The binder covers a largely helical face of its target, a SocA-like antitoxin protein with a Panacea domain. Aromatic and aliphatic side chains fill the middle of this face, and charged ones line its edges. All structures and binding outcomes here are computed predictions, and none was measured.

Target sequence: MINAVKTYSVFEVADWFLNKEAMQPKKLQKLVYYVQAWGNALLDTTIINNTNFEAWASGPISPEMRDKYFEYGSNDIELNDNLIIIENKKVSNLLNSVWVTYGDKDYIELEALSKSEYPWKQARGMLKEGERSSNVILNEDMKEFYTSIYMEG

Starting binder, 77 residues: PPPPPDDDDDDDDDDDDDELEEYFEKVMKELKPLLKKRGIDSEIFRHILRYGFKRERRQRNFSSPEEKAKELKARIR

Predicted starting complex, target first:
């Protein structure tokens, strides 16, 4: 790839959202997932460079984020007062767009949405609902699905 | 007459698509000045938001375009 889009840590992206609002780890997981998913399609780049989202029974989960925030359980992670600067304009636009579009939804709604979509379903394969899995949700599947959506119109 | 129904993957009626697109464009028209002021590229934003509207429309009644734009503007800080 000739023109490099800067990539970011999953924790930088998470902190960007936490600068907007305190929220439960489950909700944060889904917002960060959608950055990766739409980034694969709209920016043709795996924006988040240090995680693979896994197809858990509860939807897409970053194991790295789970490990960092496990102590919160169902409690909100505190608002991060530190401003997170995303220098790349395309990535900044992506983050803002995800926040505006998905940020008002609760985790139940986001979980249901992500589980209704091809990338998670494909990674689940023949697993039964509720069955535990660490199967990786492929970046290629994210790109294929979300590209097909915006190409429709 | 509308085309016959096929399977569930693209079963939205043409009338629903036209109404949703008209609604979406009205919301985008309200947002566009703020997006420009904030330096937000409307191309990326449109793609993500349009899909979000398709999913919301199926799940609940929607507010007027003006009310929806007001909600979204609050998140474009």
């Amino acid at each position: 790839m000739i023109n490099a889009v800067k990539t970011y840590s999953v924790f930088e992206v998470a902190d960007w959202f936490l600068n907007k609002e305190a929220m439960q780890p489950k909700k944060l997981q889904k917002l960060v997932y959608y950055v990766q998913a739409w980034g694969n399609a709209l920016l043709d780049t795996t924006i988040i460079n240090n995680t693979n989202f896994e197809a858990w029974a509860s939807g897409p989960i970053s194991p790295e984020m789970r490990d960092k925030y496990f102590e919160y359980g169902s409690n909100d992670i505190e608002l991060n007062d530190n401003l997170i600067i995303i220098e790349n304009k395309k990535v900044s636009n992506l983050l803002n767009s995800v926040w505006v579009t998905y940020g008002d939804k609760d985790y139940i709604e986001l979980e249901a949405l992500s589980k209704s979509e091809y990338p998670w379903k494909q990674a689940r394969g023949m697993l039964k609902e509720g069955e535990r899995s660490s199967n990786v949700i492929l970046n290629e599947d994210m790109k294929e699905f979300y590209t097909s959506i915006y190409m429709e119109g | 007459p509308p085309p016959p129904p096929d399977d569930d993957d693209d079963d939205d009626d043409d009338d629903d698509d036209d109404e949703l697109e008209e609604y979406f464009e009205k919301v985008m028209k309200e947002l566009k000045p703020l997006l420009k002021k904030r330096g937000i590229d409307s191309e990326i934003f449109r793609h993500i938001l349009r899909y979000g509207f398709k999913r919301e429309r199926r799940q609940r009644n929607f507010s007027s375009p003006e009310e929806k734009a007001k909600e979204l503007k609050a998140r474009i800080r």

The binder meets this surface mainly through its second and third helices. Each round makes replacements in the binder and compares the result with the reference, the best design so far.

## Round 1: position 41

The sequence with proline in place of Asp41 is predicted to bind more loosely. Asp41, in the loop before helix 2, packs against the target's Asn93 and forms a backbone hydrogen bond with it. The variant has no reliable pose, but proline's rigid ring and missing amide hydrogen may suit this loop poorly.

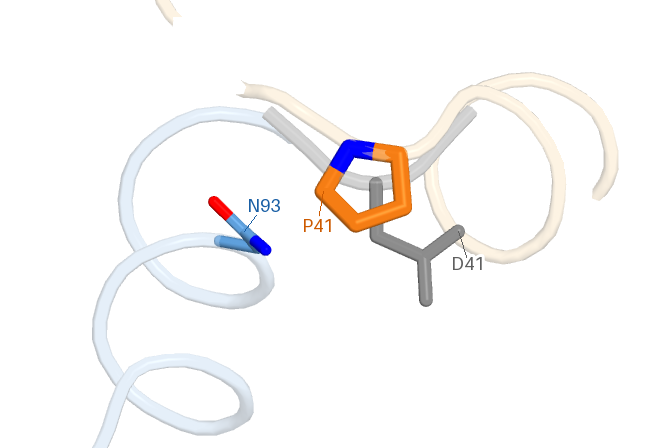
Proline in place of Asp41 near Asn93, with the old side chain gray, the new one orange and target residues blue. Each close-up shows one of several predicted models, with close polar atoms joined by dashes; the description keeps to bonds found in a majority of the models.

## Round 2: positions 51 and 72

With leucine in place of Tyr51 and valine in place of Leu72, the design is a far weaker predicted binder. Tyr51, in helix 2, lies against the target's Trp38 and Ile149 and hydrogen-bonds to Glu117, which leucine's side chain cannot do. Leu72, in helix 3, rests on the target's Val100. The variant cannot be placed confidently, and either replacement could be responsible.

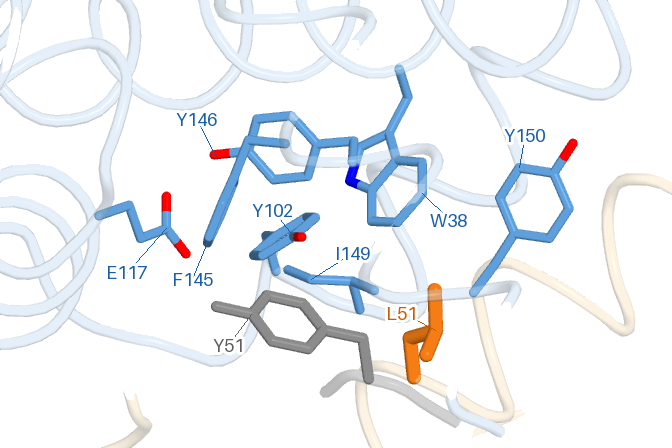
Leucine in place of Tyr51, with target residues including Trp38, Glu117 and Ile149.

## Round 3: position 45

Were the binder to take tyrosine in place of Phe45, a loss of binding would be expected. This helix 2 ring packs against the target's Ser97 and Val100. No dependable pose emerges, though the added hydroxyl may be hard to accommodate there.

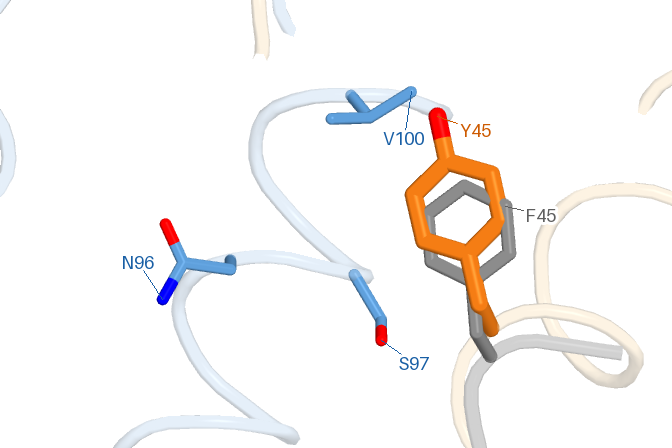
Tyrosine in place of Phe45, laid onto the reference pose beside Asn96, Ser97 and Val100.

## Round 4: positions 49 and 72

For serine in place of Leu49 and methionine in place of Leu72, predicted affinity stays about level. Serine gives up most of leucine's contact with the target's Thr101, while methionine still covers Val100. Position 49 seems to contribute little, and the reference stands.

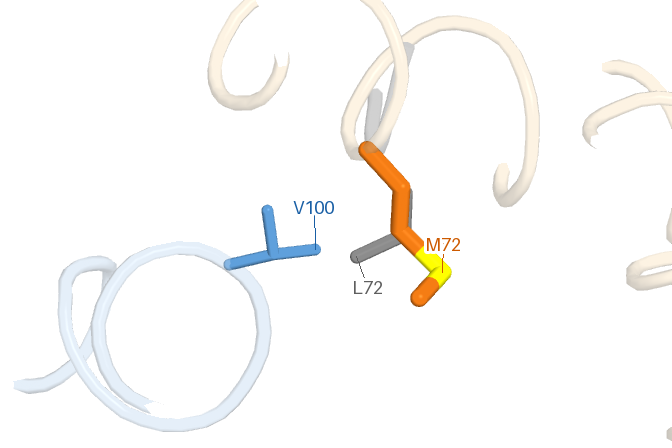
Methionine in place of Leu72 beside Val100.

## Round 5: positions 45, 47 and 75

Once valine is in place of Phe45, phenylalanine in place of His47 and glutamine in place of Arg75, computed affinity is much lower. Arg75, in helix 3, forms a salt bridge with the target's Glu21 and lies along Trp99, Val100, Gly103 and Asp104. His47 packs against the target's Leu42 and Tyr150. Glutamine removes a charge and valine shrinks a packing group, but without a credible pose the causes cannot be separated.

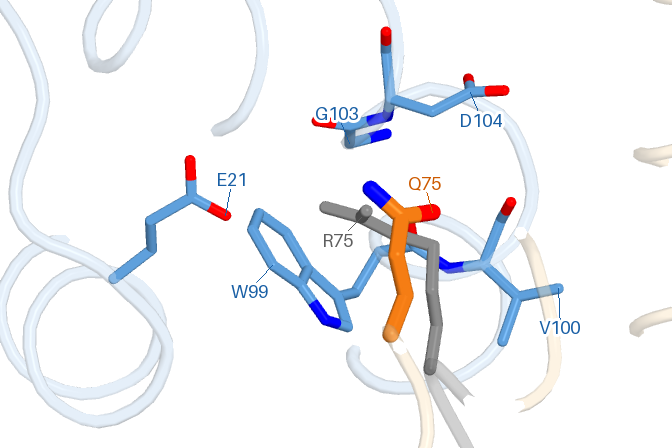
Glutamine in place of Arg75, with Glu21, Trp99, Val100, Gly103 and Asp104.

## Round 6: position 48

Methionine in place of Ile48 is predicted to be detrimental to binding. Isoleucine sits among the target's Trp38, Leu42, Ser97 and Thr101. Methionine reaches Val98 but leaves Leu42, and the binder's Leu49 loses contact with Thr101. A compact, branched side chain probably fills this hollow better than a flexible one.

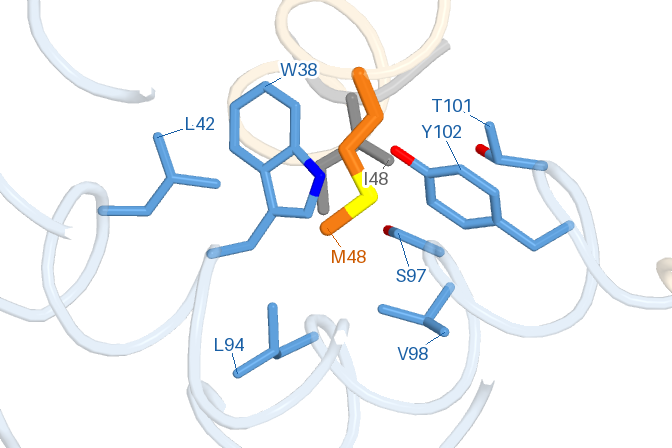
Methionine in place of Ile48, with residues including Trp38, Leu42, Val98 and Thr101.

## Round 7: position 75

The sequence with valine in place of Arg75 is expected to bind less tightly. Its pose is uncertain, but valine has neither the reach nor the charge to pair with the target's Glu21, suggesting that length, charge or both matter here.

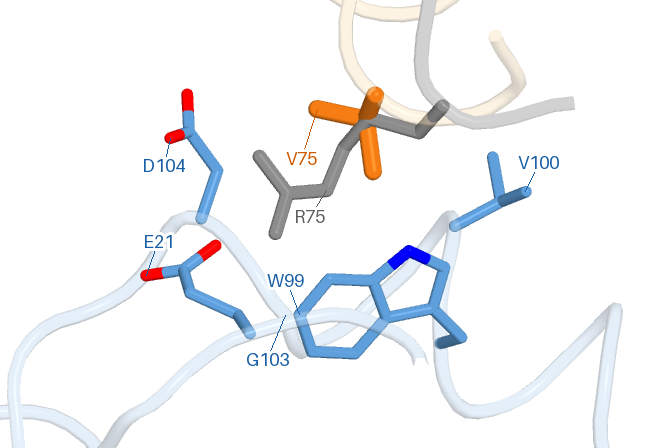
Valine in place of Arg75, with Glu21, Trp99, Val100 and Asp104.

## Round 8: positions 5 and 52

With valine in place of Pro5 and isoleucine in place of Gly52, the design is a far stronger predicted binder. Glycine only grazes the target's Thr101, whereas isoleucine packs against Tyr102 and Lys105. The binder's Ile44 also gains contact with Leu94, and its Phe45 with Thr101.

Position 5 makes no lasting contact in either form, so the likelier explanation is that isoleucine fills a gap and steadies helix 2, although it is not tested alone. Both replacements enter the reference.

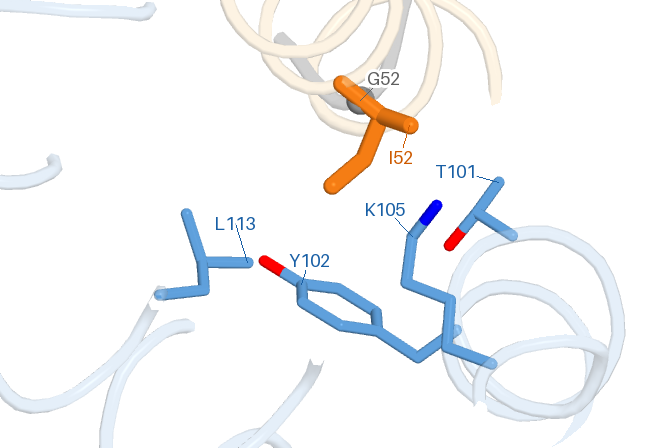
Isoleucine in place of Gly52, with Thr101, Tyr102, Lys105 and Leu113.

## Round 9: position 45

Putting leucine in place of Phe45 improves predicted binding. Leucine loses the contact with the target's Thr101, keeps Ser97 and Val100, and adds a backbone hydrogen bond with Ser97. A smaller hydrophobic group may let the helix settle more snugly. Leu45 is carried forward.

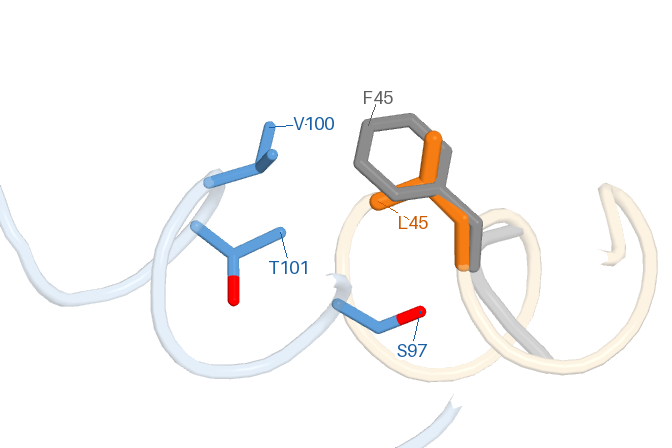
Leucine in place of Phe45, with Ser97, Val100 and Thr101.

## Round 10: positions 45, 50 and 56

For asparagine in place of Leu45, glutamine in place of Arg50 and aspartate in place of Glu56, modelled affinity falls sharply. Asparagine retains the backbone bond with the target's Ser97 but no longer packs on Ser97 or Val100. Glutamine loses arginine's contact with the target's Gly153, while aspartate preserves the salt bridge to Lys105. Lost hydrophobic packing at position 45 is a plausible cause, though not an isolated one.

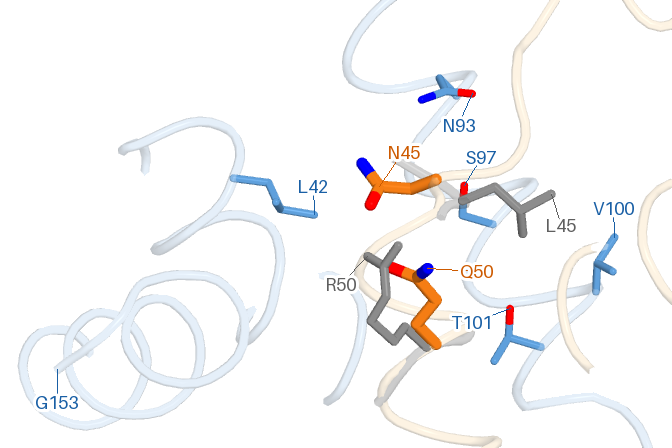
Asparagine in place of Leu45 and glutamine in place of Arg50, with residues including Ser97, Val100 and Gly153.

## Round 11: positions 38, 44 and 75

With glutamate in place of Arg38, methionine in place of Ile44 and lysine in place of Arg75, predicted affinity is essentially unchanged. Lysine keeps the salt bridge to the target's Glu21 and the packing around Val100. Methionine adds the target's Asn93 to the Leu94 contact, position 38 makes no steady contact, and the binder's Ile76 slips off Val100. None of the three is retained.

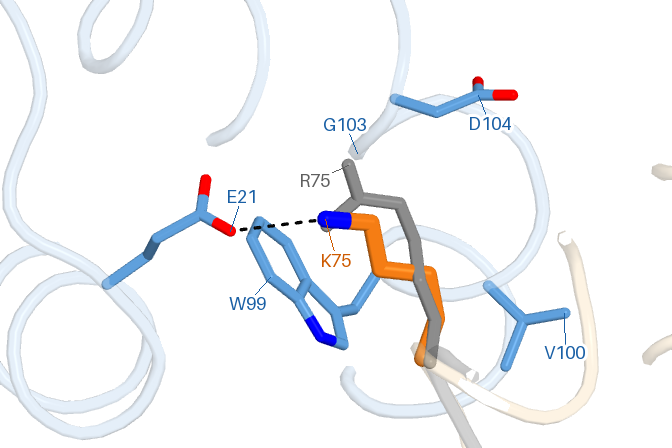
Lysine in place of Arg75, with Glu21, Trp99, Val100 and Asp104.

## Round 12: positions 41, 60 and 75

Together, glutamate in place of Asp41, glycine in place of Arg60 and lysine in place of Arg75 are predicted to benefit binding. Lysine now forms salt bridges with both Glu21 and Asp104 on the target, plus a backbone hydrogen bond with Trp99. Glutamate keeps the backbone bond with the target's Asn93, and position 60 has no steady partner.

The second salt bridge may help, but lysine also appears in round 11 without a gain, so it cannot take sole credit. All three join the reference.

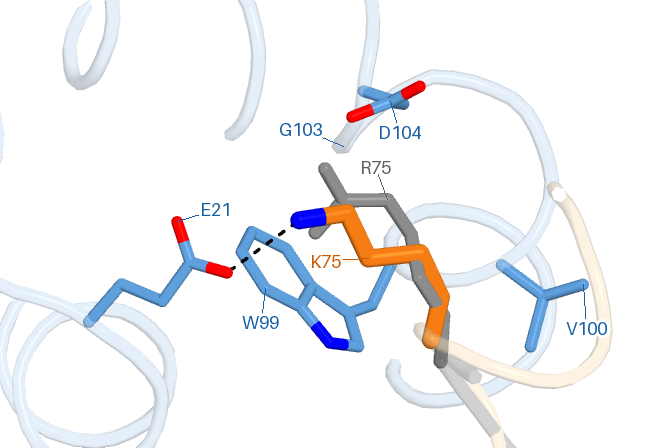
Lysine in place of Arg75, with Glu21, Asp104 and nearby Trp99.

## Round 13: positions 51 and 75

The sequence with phenylalanine in place of Tyr51 and glutamate in place of Lys75 is predicted to bind far more loosely. Phenylalanine gains contacts with the target's Phe145 and Tyr146 but lacks the hydroxyl that bonds to Glu117. Glutamate forfeits both salt bridges and brings negative charge close to the target's Asp104. Both changes may contribute.

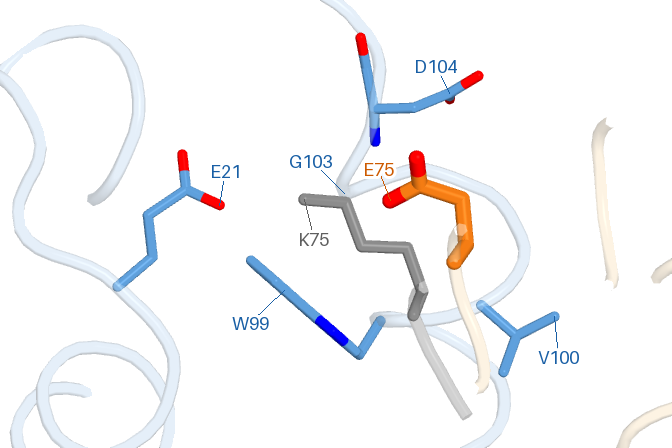
Glutamate in place of Lys75, with residues including Glu21, Val100 and Asp104.

## Round 14: positions 6, 45 and 75

With proline in place of Asp6, glutamine in place of Leu45 and alanine in place of Lys75, the design is a much weaker computed binder. Alanine keeps only the backbone bond with the target's Trp99. Glutamine still packs and hydrogen-bonds to the target's Ser97 and Thr101, while position 6 has no steady contact. The new bonds apparently do not offset losing lysine's interactions or burying a polar group.

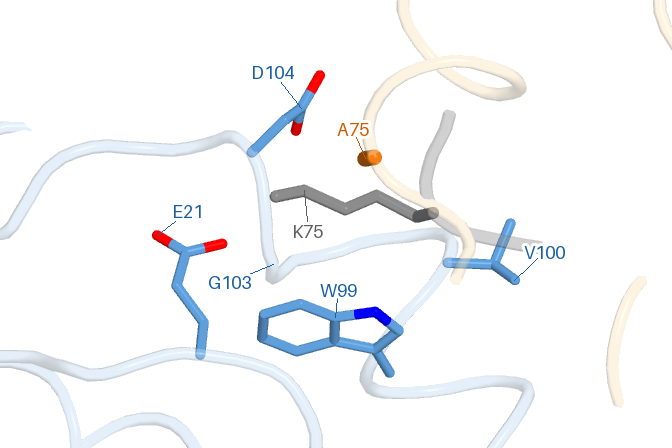
Alanine in place of Lys75, with Glu21, Trp99, Val100 and Asp104.

## Round 15: position 71

Were the binder to take arginine in place of Glu71, little change in binding would be expected. In helix 3, a likely repulsion from the target's Asp104 becomes a salt bridge, but the binder's Lys75 loses its own bridge to that residue. One pairing seems simply to replace another, and the reference stays.

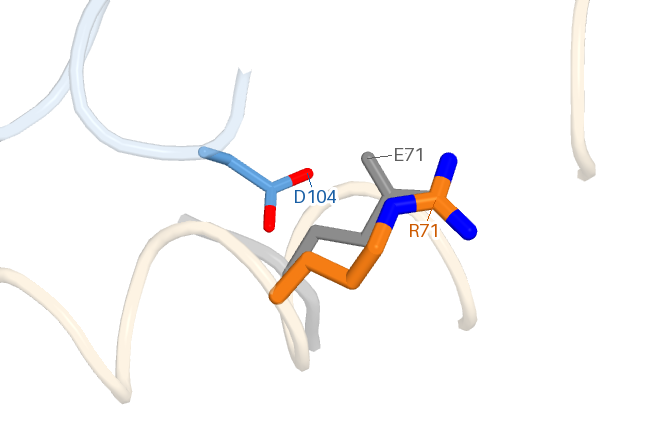
Arginine in place of Glu71 beside Asp104.

## Round 16: positions 4 and 44

For serine in place of Pro4 and methionine in place of Ile44, predicted affinity holds roughly steady. Methionine keeps the target's Asn93 and Leu94 and extends to Leu42, Leu43 and Lys90, while position 4 engages nothing consistently. The wider contact brings no evident gain, and neither replacement is kept.

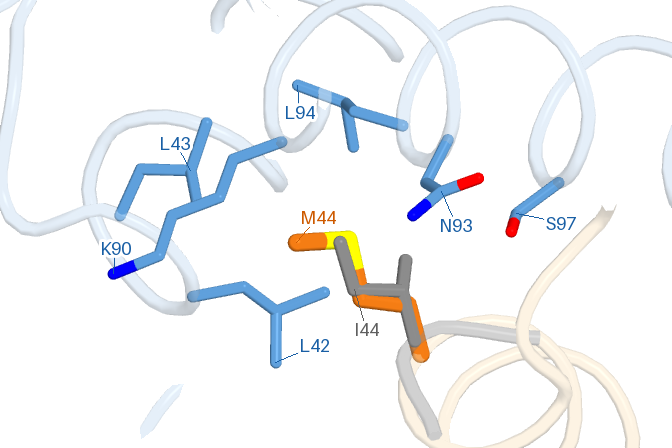
Methionine in place of Ile44, with residues including Leu42, Leu43, Lys90, Asn93 and Leu94.

## Round 17: positions 48, 49 and 76

Once valine is in place of Ile48, alanine in place of Leu49 and alanine in place of Ile76, expected affinity is far lower. Valine loses the target's Leu42, and the alanines scarcely reach Thr101 and Val100. The binder's Tyr51 also loses Trp38 and its hydrogen bond to Glu117. Trimming three hydrophobic groups at once probably unsettles the interface, although serine at position 49 is tolerated in round 4.

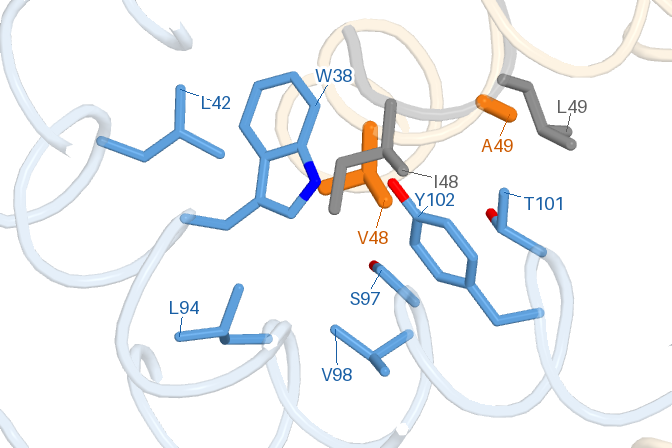
Valine in place of Ile48 and alanine in place of Leu49, with residues including Trp38, Leu42 and Thr101.

## Round 18: position 72

Asparagine in place of Leu72 is predicted to weaken binding. It still touches the target's Val100 and hydrogen-bonds to its backbone, but the binder's Lys75 loses the salt bridge to Asp104. Since methionine is tolerated in round 4, this position probably prefers a sizeable nonpolar side chain.

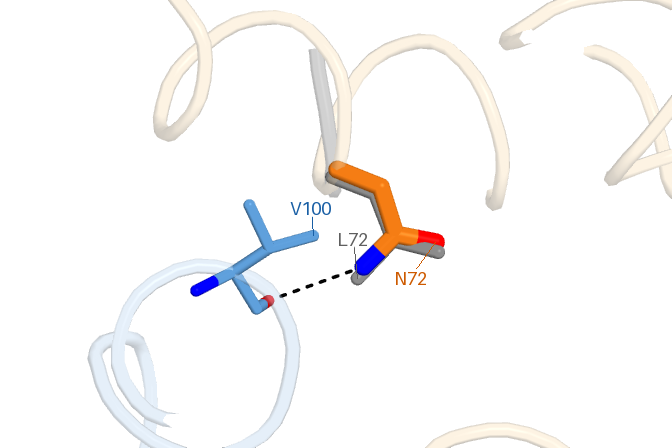
Asparagine in place of Leu72 beside Val100.

## What the target wants

The best design is the reference from round 12, which carries Val5, Glu41, Leu45, Ile52, Gly60 and Lys75. Its modelled interface is confident, and its predicted binding is far better than the starting design's.

Final binder: PPPPVDDDDDDDDDDDDDELEEYFEKVMKELKPLLKKRGIESEILRHILRYIFKRERRQGNFSSPEEKAKELKAKIR

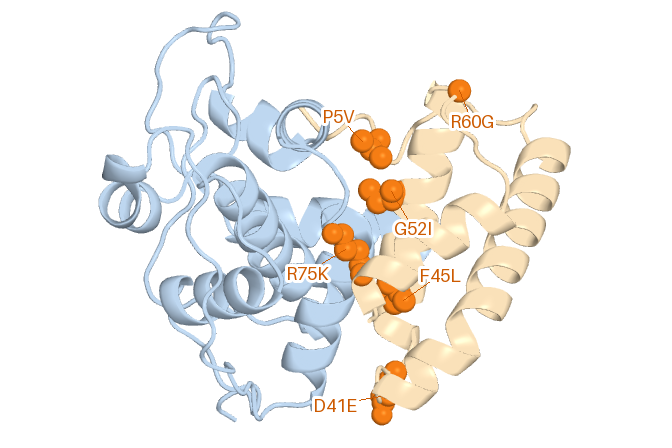
The final complex, with the target pale blue, the binder pale orange and side chains that differ from the start as orange spheres.

The predictions favor a hydrophobic stripe along the binder's helix 2: Leu45 on the target's Ser97 and Val100, Ile48 against Trp38 and Leu42, and Ile52 against Thr101 and Tyr102. Tyrosine at binder position 51 offers both a ring for the target's Trp38 and a hydroxyl for Glu117, though it is never varied alone. In helix 3, they favor the binder's Leu72 and Ile76 around the target's Val100, with a long, positive side chain at 75 to meet Glu21 and Asp104. Binder positions 44, 49 and 71 appear more forgiving.

They disfavor proline at binder position 41, tyrosine at 45, methionine at 48, asparagine at 72 and valine at 75. Combinations that put a polar residue at 45, remove the positive charge at 75 or shrink several packing groups also fare poorly in predicted binding, even where new hydrogen bonds appear.